Mutating a minibinder against halobacterial Cas2

The binder covered a largely hydrophobic β-sheet face, rimmed by polar and charged residues, on the CRISPR-associated endoribonuclease Cas2 from Halobacteria. The first helix of this 93-residue minibinder lay across the sheet, while its first strand paired with the sheet's edge. All structures and binding effects described here were predicted by computation, and none was measured.

Target sequence: MFVVIVYDVRAGRTQEICNYLRRWLDWRQNSVFDGHLTQSEYERVLSWLQTFVNSGEQVLVYTTTRADTLDIEEIGDEREEKRFL

Starting binder, the initial running best: NQRARRRRLFRRIARIVLRAIFRIIARRNGRRGTLVVVVQDDDGEVTVYTNNGEPIDDETPAAIRPFLRALRRFHAWFRRNRDDDDDDDDDDD

The predicted pose of the binder on its target:
């Protein structure tokens, strides 16, 4: 799944959400992360964000359910992508 | 690699559009702590919902509609260029 996350949280909490998201996604700029997640990773991140967001804060999560987010032939396709690295 | 280039372009455009949507939503409902989810399905249709149990208000959908349409159009463009589809001019009026 392709995922983009944009957030605006209180200054004292910015480091916590940033540290969490960079375990899964690529930092692009202040308060913006994106990357590819499996369905289970997406659900985990979404659940964490739902718990994390407090009054006065905002998080936007974009995702696509496109077929190219299938970890599908993951064993075969993943090996090919590794070889390109 | 054309596929990687098209993906990179789509991601860049998506980030721009999503930031615009985010600014509009945050301005209107930002005081209440909101998680907004924007889902684009395989047909390119875009759904927006929040976790606070309130639908997006009636002014917000109108304000973000052009950006949702842009997401649909770029998604359709990305899918179309994924495979050979050279006879797209067969659209009947």
């Amino acid at each position: 799944m392709f995922v983009v996350i944009v957030y605006d949280v209180r200054a004292g909490r910015t480091q916590e959400i940033c540290n969490y998201l960079r375990r899964w996604l690529d930092w692009r700029q202040n308060s913006v992360f994106d990357g590819h997640l499996t369905q289970s990773e997406y659900e985990r991140v979404l659940s964490w964000l739902q718990t994390f967001v407090n009054s006065g804060e905002q998080v936007l999560v974009y995702t696509t359910t496109r077929a190219d987010t299938l970890d599908i032939e993951e064993i075969g396709d993943e090996r090919e992508e590794k070889r390109f690295l | 690699n054309q596929r990687a280039r098209r993906r990179r372009l789509f991601r860049r455009i998506a980030r721009i559009v999503l930031r615009a949507i985010f600014r509009i939503i945050a301005r209107r409902n930002g005081r209440r702590g909101t998680l907004v989810v924007v889902v684009q399905d395989d047909d390119g249709e875009v759904t927006v919902y929040t976790n606070n149990g309130e639908p997006i208000d009636d002014e917000t959908p109108a304000a973000i509609r052009p950006f949702l349409r842009a997401l649909r159009r770029f998604h359709a463009w990305f899918r179309r260029n994924r495979d050979d589809d050279d006879d797209d001019d067969d659209d009947d009026d």

Trial 1. The binder received Gly33→Lys, Leu35→Ile and Val39→Thr. Gly33, in the loop before the first strand, had grazed target residues Val53 to Glu57; on the strand, Leu35 had rested on target Gln50 and Val59, and Val39 on target Thr63. The set was predicted to be neutral and was not kept. In a different pose, Lys33 only brushed target Gln58, Ile35 met target Leu49, Gln50 and Val53, and Thr39 hydrogen-bonded to target Thr63, apparently an even exchange.

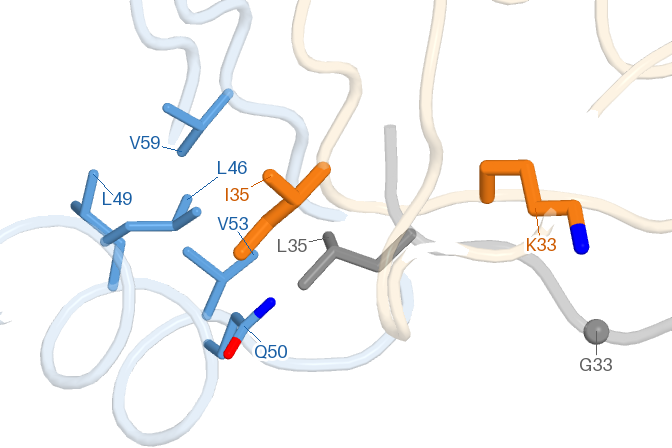
Binder Leu35→Ile and Gly33→Lys near target Leu49, Gln50, Val53 and Val59, with old side chains gray, new ones orange and target residues blue. Each close-up shows one of several predicted models, with close polar atoms joined by dashes; the description keeps to bonds found in a majority of the models.

Trial 2. Arg15→Tyr and Phe22→Leu, in the first helix, accompanied Leu35→Ile. Arg15 had touched target Val32 and formed a salt bridge with target Asp34, but lay against the like-charged target Arg28. Phe22 had covered target Val6 to Asp8 and Gln58 to Leu60, and Leu35 target Gln50 and Val59. Predicted affinity rose, and this became the running best. Tyr15 lay across target Val4, Arg28, Gln29 and Val32 and hydrogen-bonded to target Asp34. Leu22 kept target Val6 and Gln58 to Leu60, Ile35 repeated its trial 1 contacts, and binder Arg19 bonded to the backbone of target Asn30. Tyrosine plausibly relieved repulsion while preserving a polar link, although no mutation was isolated.

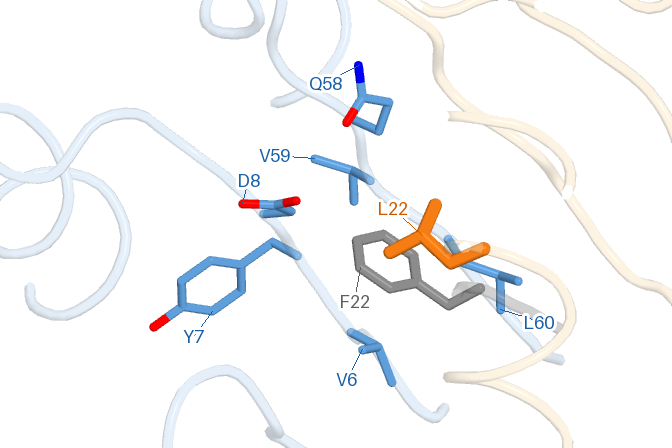
Binder Phe22→Leu beside target Val6 to Asp8 and Gln58 to Leu60.

Trial 3. Tyr15→Phe, Gly33→His and Arg82→Asn came together. Tyr15 had bonded to target Asp34, Gly33 had made only glancing contact, and Arg82, in the second helix, had paired with target Asp68. The combination was predicted to be deleterious. Phe15 still touched target Asp34 but could not hydrogen-bond to it, and Asn82 found no lasting partner. Those losses may have outweighed new links from the His33 backbone to target Gln58 and from binder Arg31 to target Asp8.

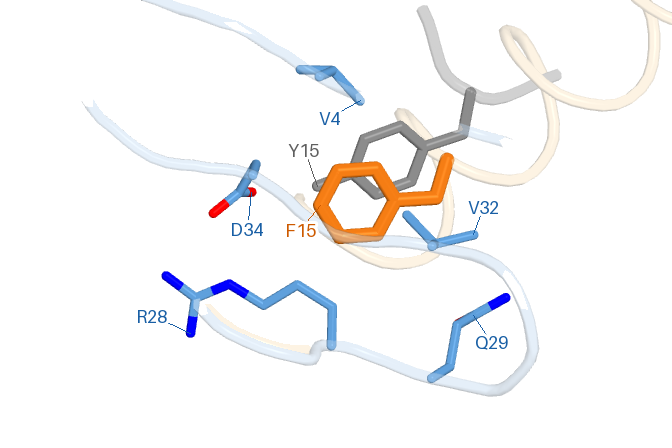
Binder Tyr15→Phe among target Val4, Arg28, Gln29, Val32 and Asp34.

Trial 4. The mutations were Arg3→Thr, Tyr15→Lys and Thr34→His. Arg3, early in the first helix, had no consistent contact, Tyr15 had spanned the patch around target Val32, and Thr34 had paired its strand backbone with target Glu57 and Val59. Predicted affinity fell. Lys15 retained only target Val32, while His34 touched target Val53 but lost the pairing with target Glu57. Returning a positive charge near target Arg28 probably hurt, as might the shortened strand pairing.

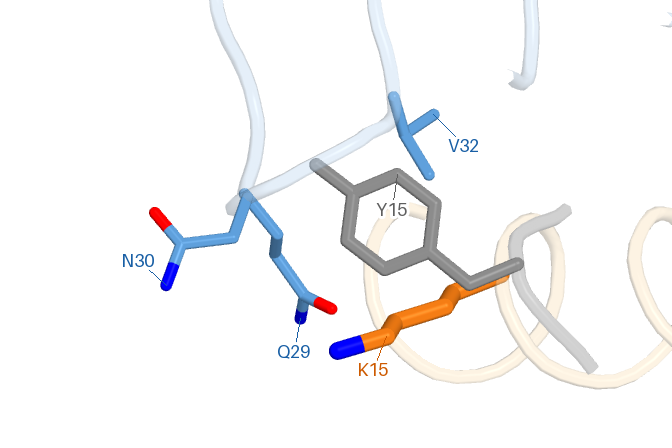
Binder Tyr15→Lys near target Gln29, Asn30 and Val32.

Trial 5. Tyr15→Trp was combined with Arg32→Leu and Thr34→Phe. Tyr15's contacts had included target Val4, loop residue Arg32 had skimmed target Ser55 to Gln58, and Thr34 had held the sheet edge through its backbone. The result was a fall in predicted affinity. Trp15 preserved the bond to target Asp34 but lost target Val4, Leu32 remained peripheral, and Phe34 added contact with target Gln58. Binder Arg19 also let go of target Asn30. The larger rings may have seated the helix less well.

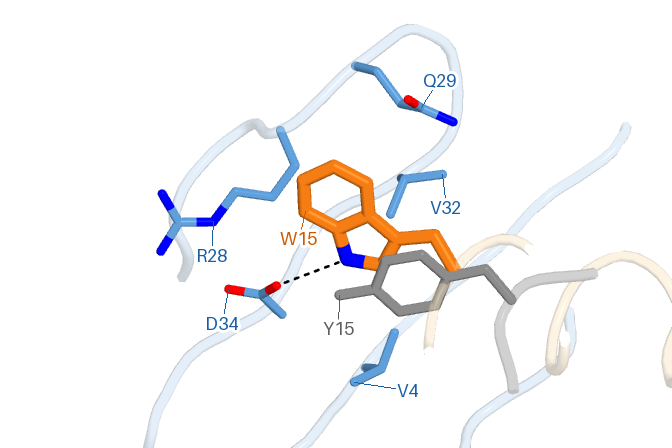
Binder Tyr15→Trp with target Val4, Arg28, Gln29, Val32 and Asp34.

Trial 6. Ala26→Tyr changed a first-helix residue that had touched target Gln58, and Thr34→Trp changed the backbone partner of target Glu57 and Val59. Together they were predicted to be deleterious. Neither ring found a new partner, and target Val59 exchanged its contact with binder Leu22 for one with binder Ile35. The extra bulk seemed to shift the binder without enlarging the interface.

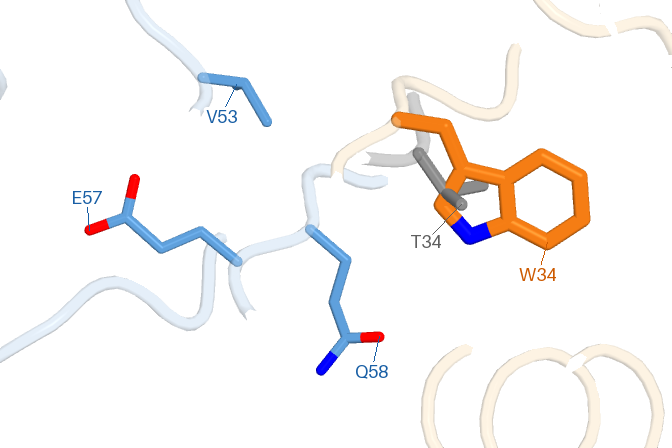
Binder Thr34→Trp beside target Val53, Glu57 and Gln58.

Trial 7. This trial introduced Tyr15→Leu, Leu22→Tyr and Val36→Ile. Tyr15 had bridged target Val4 and Asp34, Leu22 had reached target Val6, and strand residue Val36 had leaned on target Leu60 while pairing with target Val59 and Val61. Predicted affinity dropped. Leu15 touched only target Val32, Tyr22 gave up target Val6 while bonding to the backbone of target Gln58, and Ile36 behaved like valine. The helix mutations were therefore the likelier causes.

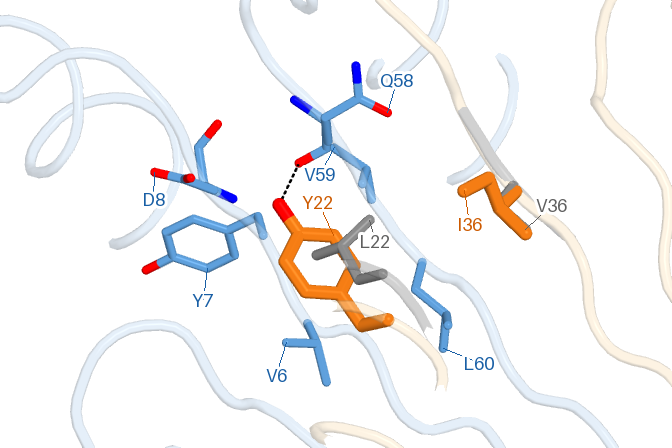
Binder Leu22→Tyr and Val36→Ile against target Val6 to Asp8 and Gln58 to Leu60.

Trial 8. Tyr15→Phe returned, with Val39→Met and Phe78→Ile. Tyr15 had bonded to target Asp34, Val39 had rested on target Thr63, and Phe78, in the second helix, had no persistent target contact. This set lowered predicted affinity. Phe15 held only target Gln29 and Val32, whereas Met39 and Ile78 left their positions' contacts unchanged. As in trial 3, the missing hydroxyl was a reasonable suspect, though it was never removed alone.

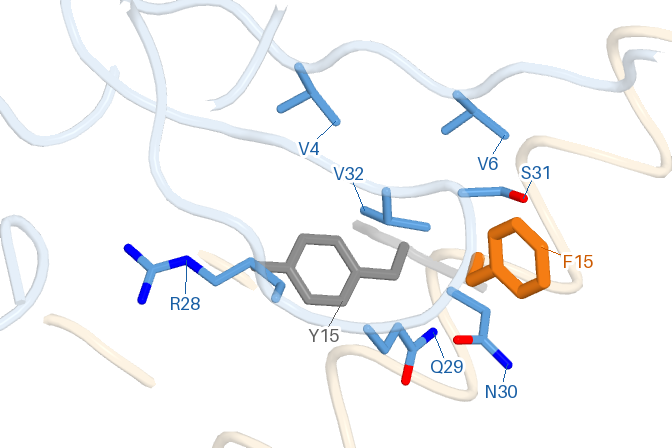
Binder Tyr15→Phe near target Val4, Val6 and Arg28 to Val32.

Trial 9. Arg3→Glu, Arg7→Gln and Phe78→Ile altered helical positions that had no stable contact with the target. Predicted affinity was essentially unchanged, so the trial 2 design remained the running best. The replacements also stayed clear of the target, suggesting that charge at the start of the helix mattered little. The tolerance of Ile78 also made it a less likely cause of the trial 8 result.

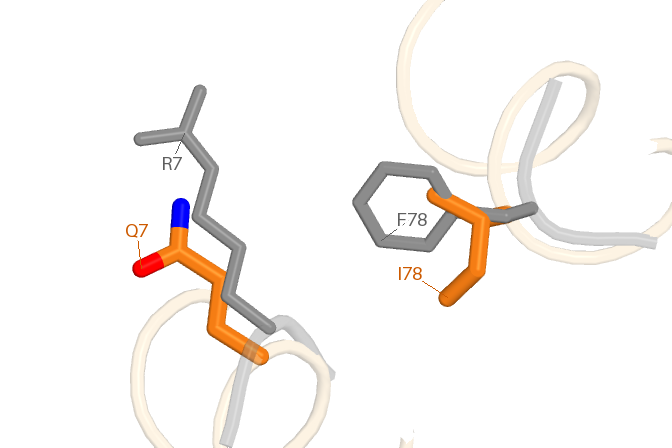
Binder Arg7→Gln and Phe78→Ile, with no target residue near enough to draw.

Trial 10. Ala14→Leu and Ala26→Lys lengthened side chains on the first helix. Ala14 had lacked a regular partner, and Ala26 had touched target Gln58. The pair was predicted to be beneficial and was carried forward. Leu14 reached target Tyr62, while Lys26 kept target Gln58 and formed a salt bridge with target Asp8. Elsewhere, binder Leu18 gained target Val6, and binder Arg19 and Asn51 hydrogen-bonded to target Gln29 and Gln50, respectively. Added hydrophobic burial, charge pairing or both could have explained the gain.

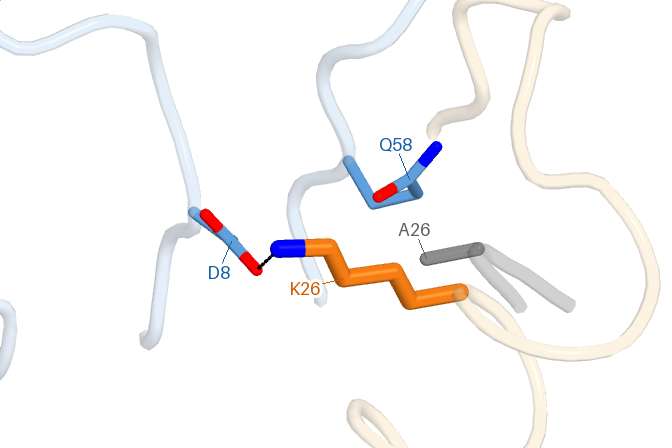
Binder Ala26→Lys beside target Asp8 and Gln58.

Trial 11. Gly33→Lys was now made alone, where glycine had merely skirted target Val53 to Glu57. Predicted affinity rose, giving a new running best. Lys33 lay along target Gln50, Val53 and Asn54 and hydrogen-bonded to the backbone of that glutamine, while binder Arg32 gained a backbone pairing with target Gly56. The long side chain probably fastened the loop to the end of the target helix. It had made none of these contacts in trial 1, so its value seemed to depend on the pose and the surrounding sequence.

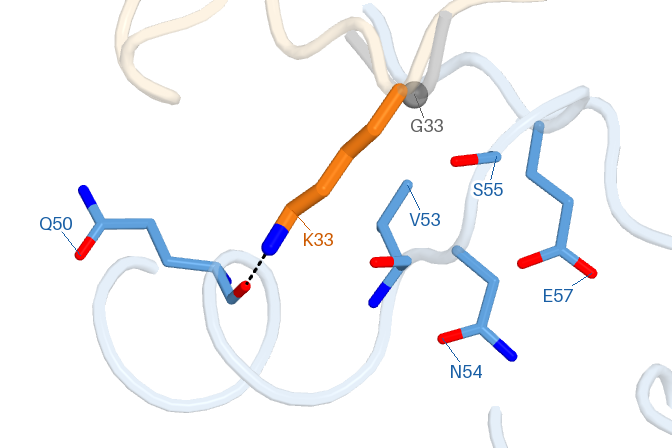
Binder Gly33→Lys with target Gln50, Val53, Asn54, Ser55 and Glu57.

Trial 12. Ile25→Leu moved a side-chain branch in the first helix, where isoleucine had lightly brushed target Gln58 and Leu60. The mutation was predicted to be deleterious. Leu25 made no sustained contact, and in the shifted pose binder Tyr15 lost target Gln29 and binder Asp42 lost its salt bridge to target Arg66. The local contacts did little to explain the result.

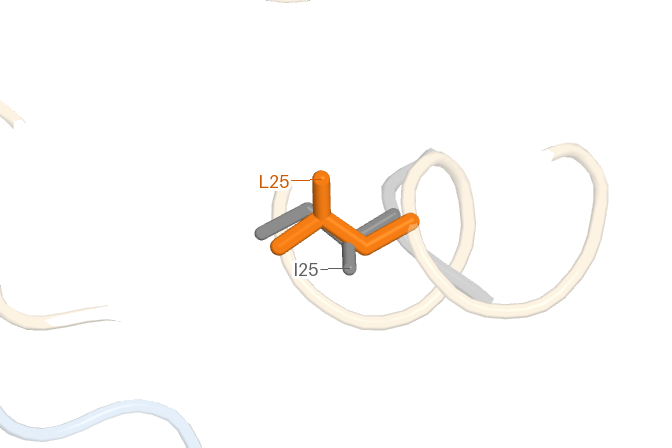
Binder Ile25→Leu, with no target residue within drawing range.

Trial 13. Ile25→Leu was paired with Arg32→Gln. Ile25 had sat at the fringe of the interface, and the Arg32 backbone had bonded to target Gly56 and Gln58. Again, predicted affinity fell. Gln32 preserved those bonds, Leu25 stayed off the target, and binder Asn51 lost its bond to target Gln50. Given trial 12, Leu25 was the probable cause.

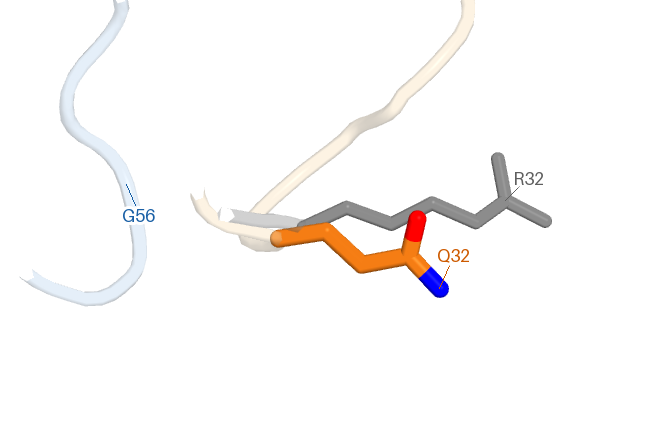
Binder Arg32→Gln next to target Gly56.

Trial 14. Gln40→Val replaced a first-strand residue that had lain against target Tyr62, hydrogen-bonded to it and paired with the backbone of target Thr63. This was predicted to be neutral, and Gln40 stayed. Val40 kept the packing and backbone pairing but lost the bond to target Tyr62, which gained contact with binder Leu71. That hydrogen bond appeared dispensable, or readily compensated.

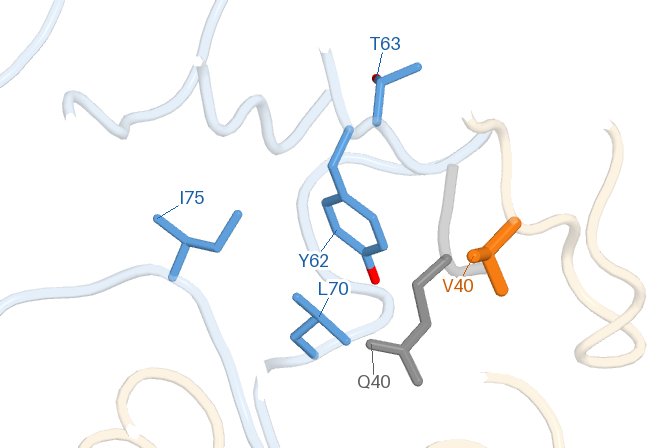
Binder Gln40→Val near target Tyr62, Thr63, Leu70 and Ile75.

Trial 15. Asp41→Val changed the loop just beyond the first strand, where aspartate had no regular target partner. A fall in predicted affinity followed. Val41 touched target Tyr62 and made backbone bonds with target Thr63 and Thr64. At the strand's other end, however, binder Arg32 lost its bonds to target Gly56 and Gln58, and binder Lys33 its bond to target Gln50. Loosening that loop may have cost more than the new contacts supplied.

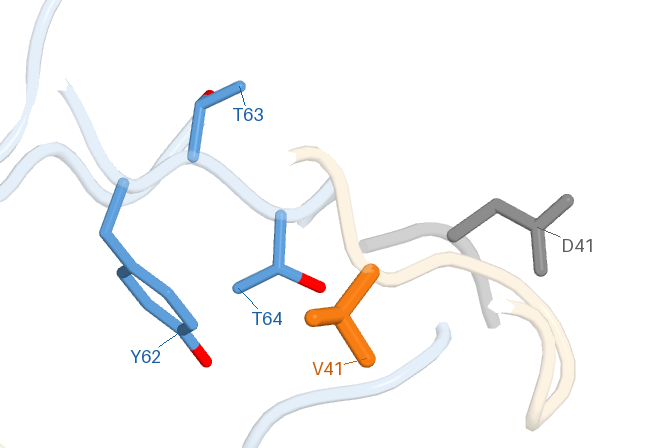
Binder Asp41→Val beside target Tyr62, Thr63 and Thr64.

Trial 16. Arg19→Lys was made with Arg32→Gln. From the first helix, Arg19 had hydrogen-bonded to target Gln29 and Asn30, while the Arg32 backbone had held target Gly56 and Gln58. Predicted affinity stayed about level, and the running best was retained. Lys19 lost the arginine's bonds, whereas Gln32 kept the backbone links. New packing elsewhere, including binder Val38 on target Leu60, may have offset the loss.

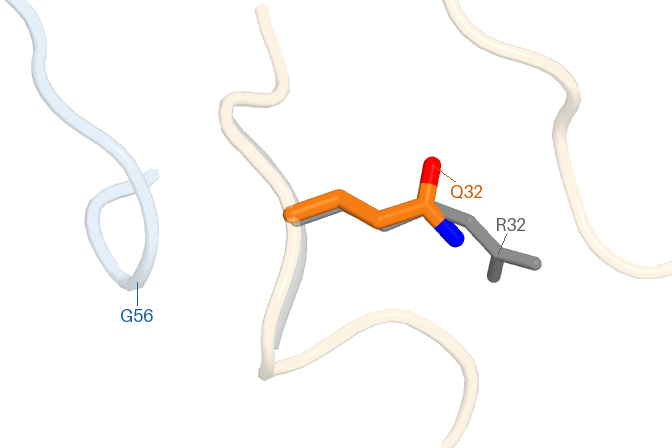
Binder Arg32→Gln alongside target Gly56.

The overall best was the trial 11 design, with a predicted affinity far above that of the start and a confidently modelled interface. It carried Ala14→Leu, Arg15→Tyr, Phe22→Leu, Ala26→Lys, Gly33→Lys and Leu35→Ile.

Final binder: NQRARRRRLFRRILYIVLRAILRIIKRRNGRRKTIVVVVQDDDGEVTVYTNNGEPIDDETPAAIRPFLRALRRFHAWFRRNRDDDDDDDDDDD

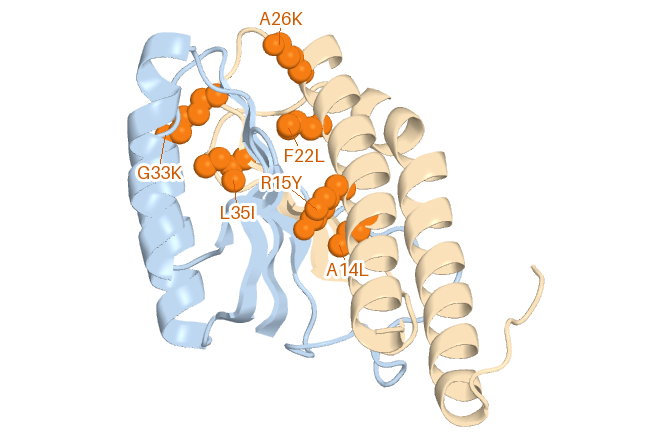
The final complex, with the target pale blue, the binder pale orange and side chains that differ from the start as orange spheres.

The predictions favored a binder helix with aliphatic side chains at positions 14, 18, 21 and 22, covering target Val4, Val6, Leu60 and Tyr62. At the polar rim they favored binder Tyr15, whose uncharged ring suited target Arg28 and whose hydroxyl could reach target Asp34, together with binder Lys26 opposite target Asp8. Binder positions 34, 36, 38 and 40 extended the target sheet through their backbones, while Ile35 and Lys33 met the target helix. Of the retained mutations, only Gly33→Lys showed its predicted benefit alone.

The predictions disfavored binder Ile25→Leu and Asp41→Val, although neither original residue made much contact. They also disfavored every design that replaced Tyr15 or put a ring at binder position 34, always with other mutations present. Binder positions 3, 7 and 78, and the side chain at 40, looked more tolerant.